The target is an FlhC family transcriptional regulator from Limnobacter. Its site is a largely helical surface, mixing hydrophobic and polar side chains, bordered by a short stretch of strand and several loops. All structures and binding effects here are computed, and none is measured.

The target's sequence: MGTALKKSVLDDAQAVQKAAQLIALGARLQVIQSEFPQLSRDRCLSIYKEVKGEAPQKGPLPFSTEWFLFRAPNAHASLFMSIYNTVECDNPQLGKTDVLIAAYTLYLQTVQAIDNPPILSMTRAWSLFRHVASGVLRTITCHQCQGNFVVDPYDVAGQFQCALCDIQSRPGPKICFDNKHYQRYLTEEESEV

The starting design, a 63-residue minibinder: NEEDEEEEEYKEKRFKKLEEVYEKFAKEMSKGSGKNSSSSVKLLIKLAEKLLRFIIKEKKEEE

The two are predicted to dock like this:
């Protein structure tokens, strides 16, 4: 007879509330299922439909890690991870999901303030966090600005400056300036399903 | 002057909005943790300012 008790009704209610928050921020159903394994598939689906008013997208999540290494995605990914690390360090009492929600909320407010579209979706931000946690991607400190930035761990040699400090450091399209580029990022996420 | 005054107004507006975002954030964090987050918040503001300057530079290069 161990001390590993089933989660309480209050813990389940908190999971439902946090799942609804993530869905409202745009998270795919699979993100919810992964973050809240204590919630049944049917319950996750019910929450999703109640929040979004429609059935969830079908298909797998975006799996590409290389996407985060292109110029515009890397700038947004690096900003998000810097926000995440700050929120986590300043709030050691928060669980990882609470940190994720707070960090993504601040990311949205940040990019809105600087008039840039939020090309990092909630699902991609969650995926990025998991890639960094698993070691598939890494954050390192830029020698020039001291900000964290995202790199491929197998290609970190000589990468001591982030894309924002070294404008030529990353391949890929320019940072989005208009709705056409933003719609392309939205379409890519939908088509990957 | 060679600098676009419209560009400077745009940049000042964006920076003011950015400071407002992070002032609200810092206030909420001081309620919750009591930890000193001032240096971390300043770093985040600097990163966002760099992103803004990068966006402006890329816009000029397209013209």
């Amino acid at each position: 007879m161990g001390t590993a008790l089933k989660k309480s009704v209050l813990d389940d209610a908190q999971a439902v509330q946090k799942a609804a928050q993530l869905i409202a921020l745009g998270a795919r159903l699979q993100v919810i299922q992964s973050e809240f394994p204590q919630l049944s598939r049917d319950r996750c689906l019910s929450i999703y439909k109640e929040v979004k008013g429609e059935a969830p997208q079908k298909g797998p999540l975006p799996f590409s890690t290389e996407w985060f290494l292109f110029r515009a995605p890397n700038a947004h990914a690096s900003l998000f991870m810097s926000i995440y690390n700050t929120v986590e360090c300043d709030n050691p009492q928060l669980g990882k999901t609470d940190v994720l929600i707070a960090a993504y909320t601040l990311y949205l407010q940040t990019v809105q303030a600087i008039d840039n579209p939020p090309i990092l979706s909630m699902t991609r931000a969650w995926s990025l966090f998991r890639h960094v946690a698993s070691g598939v991607l890494r954050t390192i400190t830029c020698h020039q600005c001291q900000g964290n930035f995202v790199v491929d761990p197998y290609d970190v040699a000589g990468q001591f400056q982030c894309a924002l400090c070294d404008i030529q450091s990353r391949p890929g399209p320019k940072i989005c300036f208009d709705n056409k580029h933003y719609q392309r990022y939205l379409t890519e996420e939908e088509s990957e399903v | 002057n060679e600098e676009d005054e419209e560009e400077e107004e745009y940049k000042e507006k964006r920076f003011k909005k950015l400071e407002e975002v992070y002032e609200k954030f810092a206030k909420e964090m001081s309620k919750g943790s009591g930890k000193n987050s001032s240096s971390s918040v300043k770093l985040l503001i600097k990163l966002a300012e760099k992103l803004l300057r990068f966006i402006i530079k890329e816009k000029k290069e397209e013209e």

The binder meets the site with two helices joined by a loop. Every mutation is in the binder, and every residue mentioned with a number above 63 is the target's.

The first candidate carries Y10→H, K17→R, L51→K and E58→D. Originally, Y10 hydrogen-bonds to the target's D115, K17 rests on A113, L51 lies against I114 and L164, and E58 bonds to the I175 backbone. Swapping these in is predicted to leave a far weaker binder. The pose shifts, and H10 and D58 lose contact, although R17 gains a salt bridge to D115. K51 leaves I114 for the N148 backbone, suggesting that a charge sits poorly between hydrophobic residues.

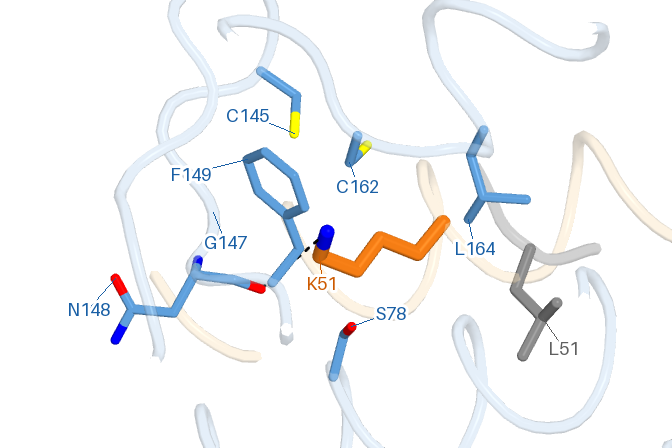
L51→K near the target's G147, N148 and L164, with the old side chain gray, the new one orange and target residues blue. Throughout, dashed lines are the polar contacts of just the one model drawn; the text counts only contacts that most of the models share.

Back on the starting design come R14→A, L52→A, E58→D and E62→N. R14 bonds to the target's A113 backbone, L52 touches I114, and E58 lies along K174, I175 and F177, a stretch E62 only grazes. Carrying these, the binder is expected to be weaker than the best design so far. A52 still reaches I114 and D58 keeps its backbone bond, so the loss of arginine's hold is a plausible cause.

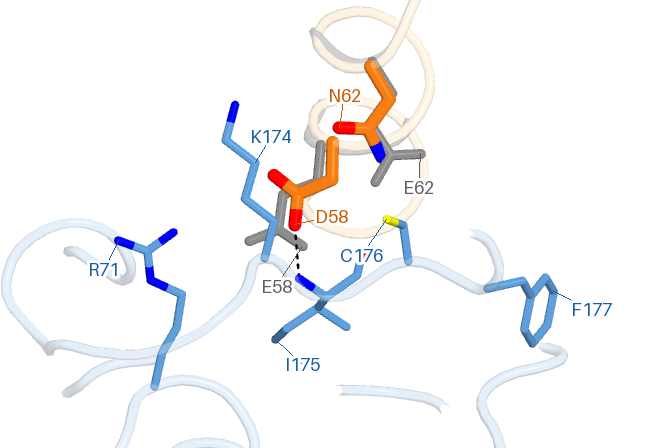
E58→D and E62→N beside the target's K174, I175, C176 and F177.

Next are K17→Y, F54→Y and I55→L. K17 touches the target's A113, F54 covers L164, I167 and I175, and I55 meets N116, I175 and F177. By the model's reckoning, this candidate binds about as well as the starting design, which stays. Y17 and L55 preserve their positions' contacts, perhaps explaining the tolerance, though Y54 keeps only I167.

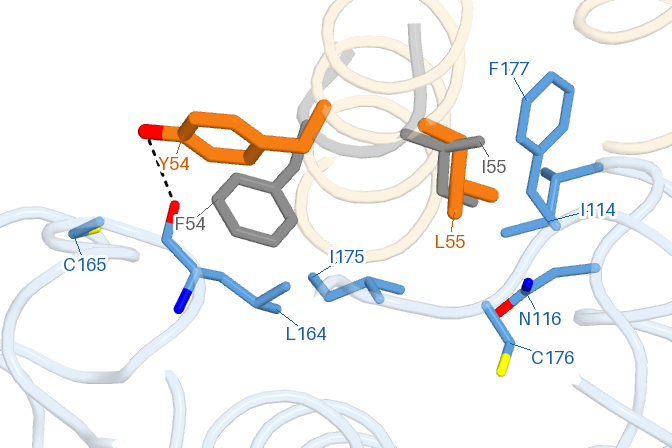
I55→L and F54→Y among the target's N116, L164, I175 and F177.

R14→Q, L43→H, E58→Q and E61→W replace the residues bonded to the target's A113 and I175 backbones, a leucine on Q146 and G147, and a free glutamate. The computed affinity comes out far lower. In a shifted pose, Q14 bonds to D115, H43 disengages, and Q58 moves to R71, which W61 brushes. Giving up several anchors together probably accounts for it.

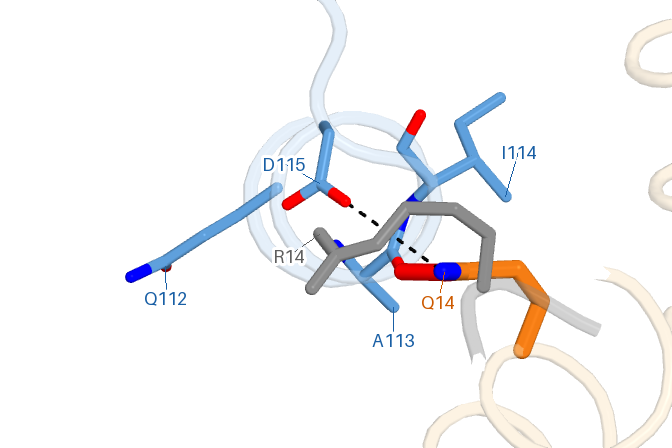
R14→Q beside the target's Q112, A113, I114 and D115.

Another candidate combines S37→D, L47→V, I55→K and K59→H. S37 grazes the target's D90, L47 sits on G147, and I55 and K59 share F177, with I55 also on N116 and I175. Given these mutations, the binder is predicted to bind worse. It shifts, V47 meets L79, and D37 and H59 make no lasting contact. K55 forms a salt bridge with D115, which apparently cannot repay the lost packing.

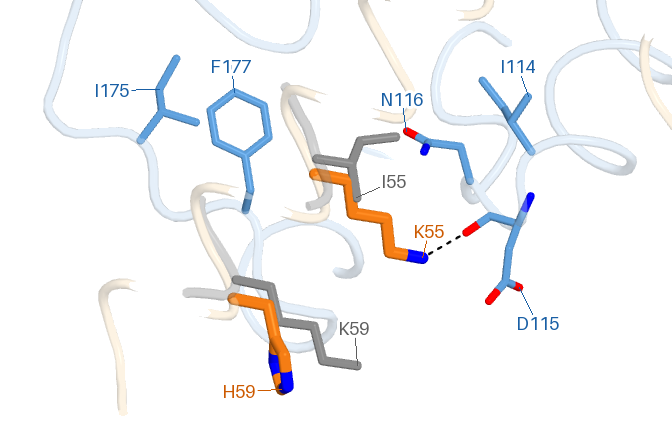
I55→K and K59→H near the target's D115, N116, I175 and F177.

Then come L44→N, L47→Y and E61→I. L44 nestles against the target's S82, I83 and T86, L47 touches G147, and E61 is free. Predicted binding is essentially unchanged, and the mutations are not kept. N44 hydrogen-bonds to S82 and T86, Y47 reaches L79, C162 and L164, and I61 stays free. The target's two hydroxyls seem able to accommodate a polar neighbor, though the tyrosine could be masking a cost.

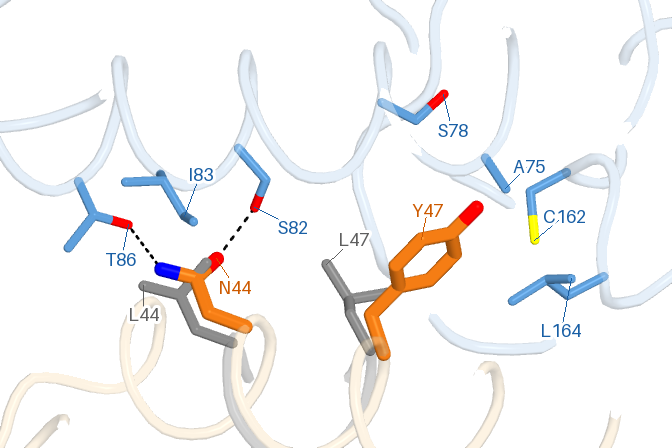
L47→Y and L44→N with the target's S82, T86, C162 and L164.

L18→W, L43→I and L44→V alter three leucines, which lie respectively on the target's A113 and I114, on its strand, and around I83. Swapping them in should, according to the model, weaken binding greatly. No reliable pose emerges, so contacts cannot explain why. Tryptophan may be too bulky, and β-branched residues generally suit helices less well than leucine.

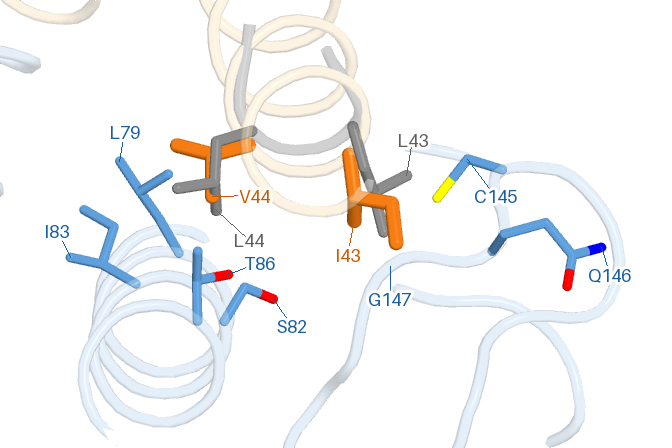
L44→V and L43→I with the target's S82, I83, T86, Q146 and G147.

With R14→F, F25→I, G32→T and K57→H, the candidate changes the arginine on the target's A113 backbone, the ring on V87 and L106, and two residues without steady contacts. Carrying these, it is predicted to be far weaker than the best design so far. Again the model cannot place it with confidence. Phenylalanine cannot supply arginine's hydrogen bond, and isoleucine has less reach than a ring, but either explanation is conjecture.

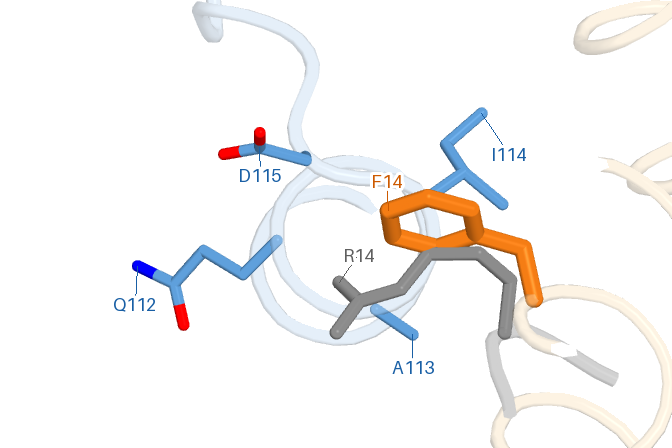
R14→F with the target's Q112, A113, I114 and D115.

Now consider K35→R, S40→Y and L44→I. K35 skims the target's C89, D90 and P92, S40 grazes T86, and L44 contacts S82, I83 and T86. By the model's reckoning, this is a far weaker binder. The contacts hardly explain it: I44 keeps the same partners and Y40 rests on T86, while R35 comes free and the binder's V21 loses Q109. Bulk at 40 or β-branching at 44 may strain the fit.

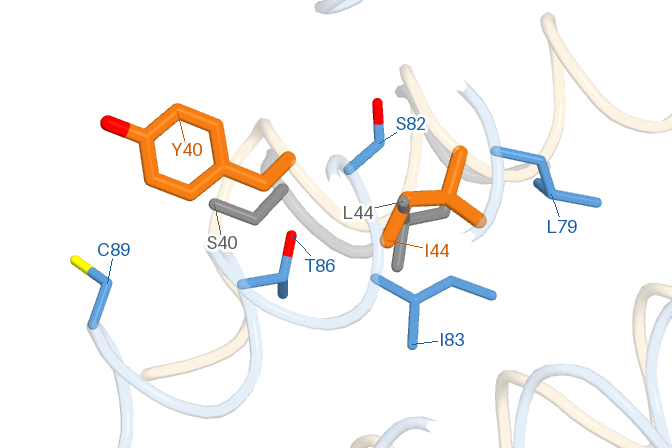
L44→I and S40→Y near the target's S82, I83 and T86.

S40→A, L52→K and F54→Y change the serine near the target's T86, the leucine on I114, and the ring across L164, I167 and I175. The modelled affinity is lower than the starting design's. A40 touches T86, K52 bonds to the I114 backbone, Y54 meets R71 and I167, and the binder's R14 loses its A113 bond. Since Y54 appeared earlier without an overall penalty, suspicion falls on the lysine, which replaces a hydrophobic contact.

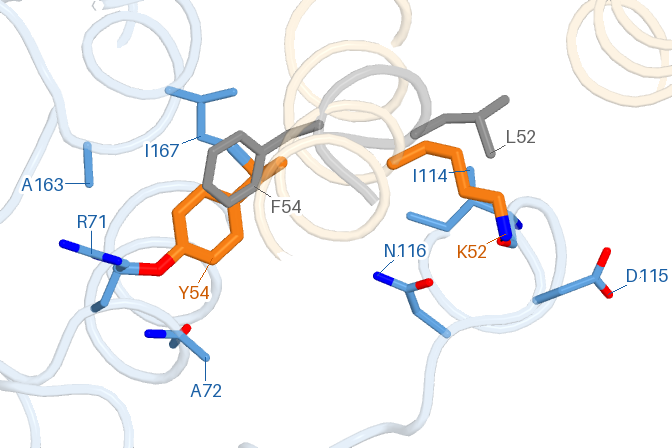
F54→Y and L52→K with the target's R71, I114 and I167.

The next candidate has S33→N, F54→I and E62→N. F54 occupies that same hydrophobic patch, while S33 only brushes the target's D90, and E62 its K174 and F177. Given these, the binder is expected to bind better, and it becomes the best design so far. I54 retains L164, I167 and I175, N62 hydrogen-bonds to K174, and N33 has no steady partner. A compact aliphatic side chain may fit the patch better, but no mutation is tested alone.

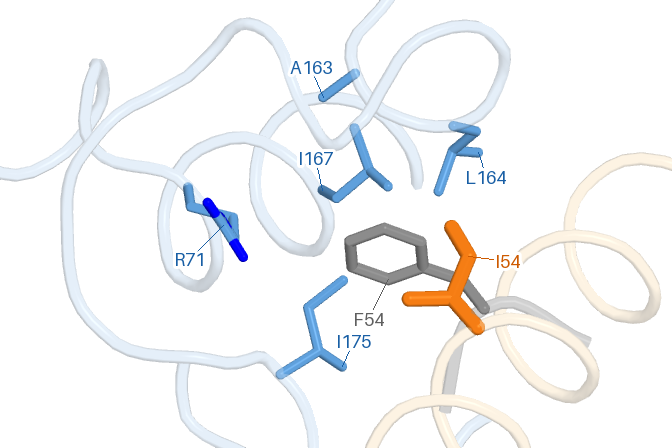
F54→I among the target's L164, I167 and I175.

Onto that design go L18→N, V21→Q, K50→F and K57→L. L18 contacts the target's T110, A113 and I114, V21 touches Q109, K50 lies along C145, L164 and C165, and K57 is free. In terms of predicted binding, this candidate is severely impaired. There is no trustworthy pose to inspect, but making two of the first helix's hydrophobic contacts polar could well undermine it.

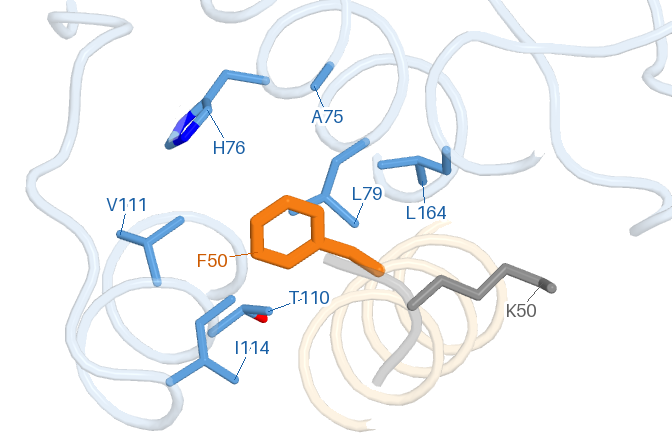
K50→F, overlaid on the earlier design's pose, with the target's L79, I114 and L164.

From the same parent come F25→Y, K35→R, S37→V and L43→F. F25 lies on the target's V87 and L106, K35 is now free, S37 grazes D90, and L43 touches Q146. Swapping these in is predicted to give a stronger binder, and all four are carried forward. Y25 keeps the ring's contacts and adds a hydrogen bond to D90, against which R35 and V37 also settle. F43 spans Q146 and G147, where glycine presumably leaves room for a flat ring. Either region could supply the gain.

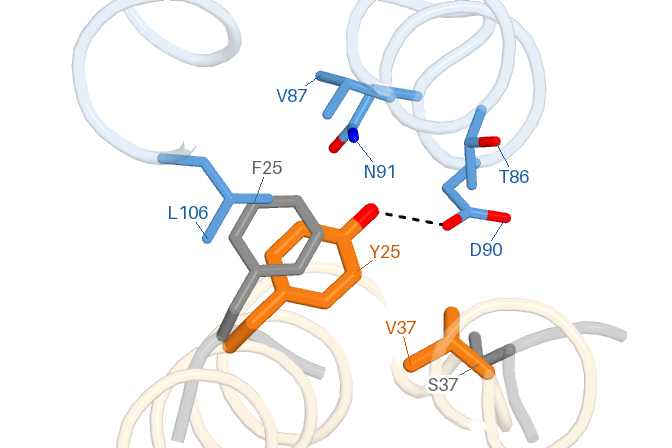
F25→Y and S37→V near the target's V87, D90 and L106.

K13→E, E28→L, M29→A and R35→K change two residues without steady contacts, the methionine on the target's N91, and the arginine on D90. Carrying these, the binder is modelled as about equal to the best design so far, which is retained. E13 and L28 stay free, and A29 and K35 make only glancing contact. New hydrogen bonds from the binder's Y25 to N91 and N33 to Q93 may compensate.

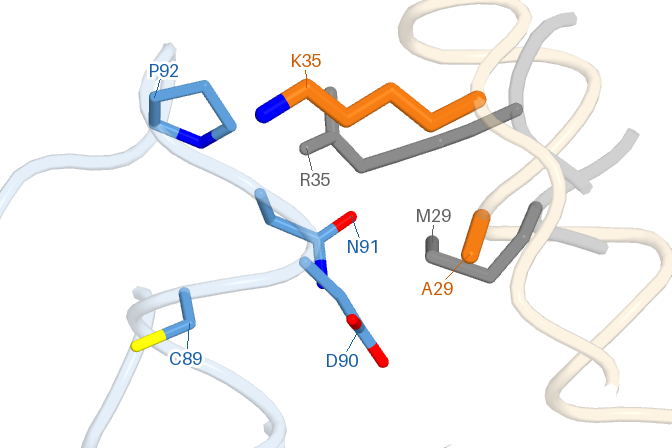
R35→K and M29→A beside the target's C89, D90 and N91.

A further candidate brings Y10→L, R35→K, F43→K and A48→E. Y10 bonds to the target's D115, R35 leans on D90, F43 covers the strand, and A48 lightly touches L79, T110 and I114. By the model's reckoning, it binds more weakly than the best design so far. L10, K35 and K43 all lose contact, while E48 presses against L79 and T110. The missing rings and a carboxylate beside leucine are both plausible costs.

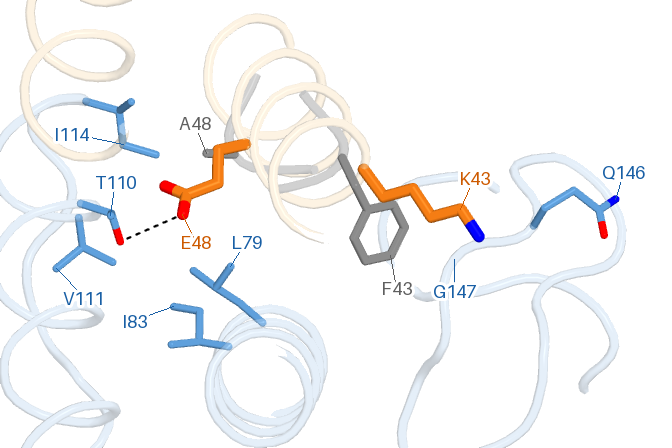
A48→E and F43→K with the target's L79, T110, Q146 and G147.

The best design overall combines S33→N, F54→I and E62→N with F25→Y, K35→R, S37→V and L43→F. It is predicted to bind far better than the starting design, through a confidently modelled interface.

Its sequence: NEEDEEEEEYKEKRFKKLEEVYEKYAKEMSKGNGRNVSSSVKFLIKLAEKLLRIIIKEKKENE

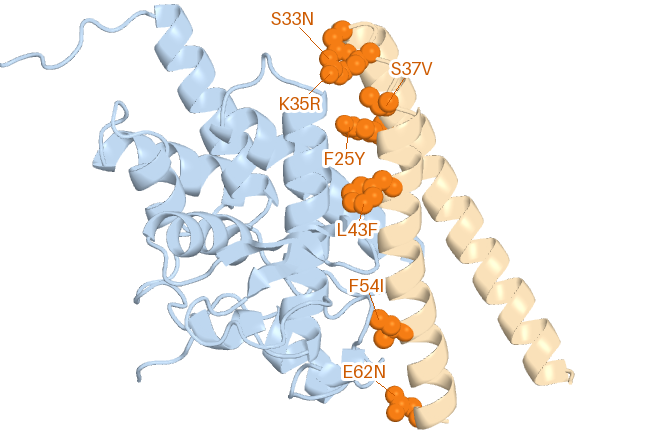
The whole final complex, with the target pale blue, the binder pale orange and side chains that differ from the start as orange spheres.

Against this target, the predictions favor a hydrophobic face edged with hydrogen bonds. On the binder's first helix, that means leucine at 18 against the target's A113 and I114, valine at 21 on Q109, and tyrosines at 22 and 25, which share L106 and bond to T110 and D90 respectively. Tyrosine at 10 and arginine at 14 hold D115 and the nearby backbone, while residues in and around the loop, including valine at 37, gather on D90.

On the second helix, they favor phenylalanine at 43 over the target's strand, leucine at 44 on I83, and aliphatic residues at 47, 51, 52, 54 and 55 across I114, L164 and I167. Lysine at 50 lies along L164, and glutamate at 58 reaches the I175 backbone. Because mutations always come in groups, the cautions are inferences: avoid charges at 43, 48, 51, 52 and 55, β-branching at 44, bulky or polar replacements at 18, and giving up R14 or E58.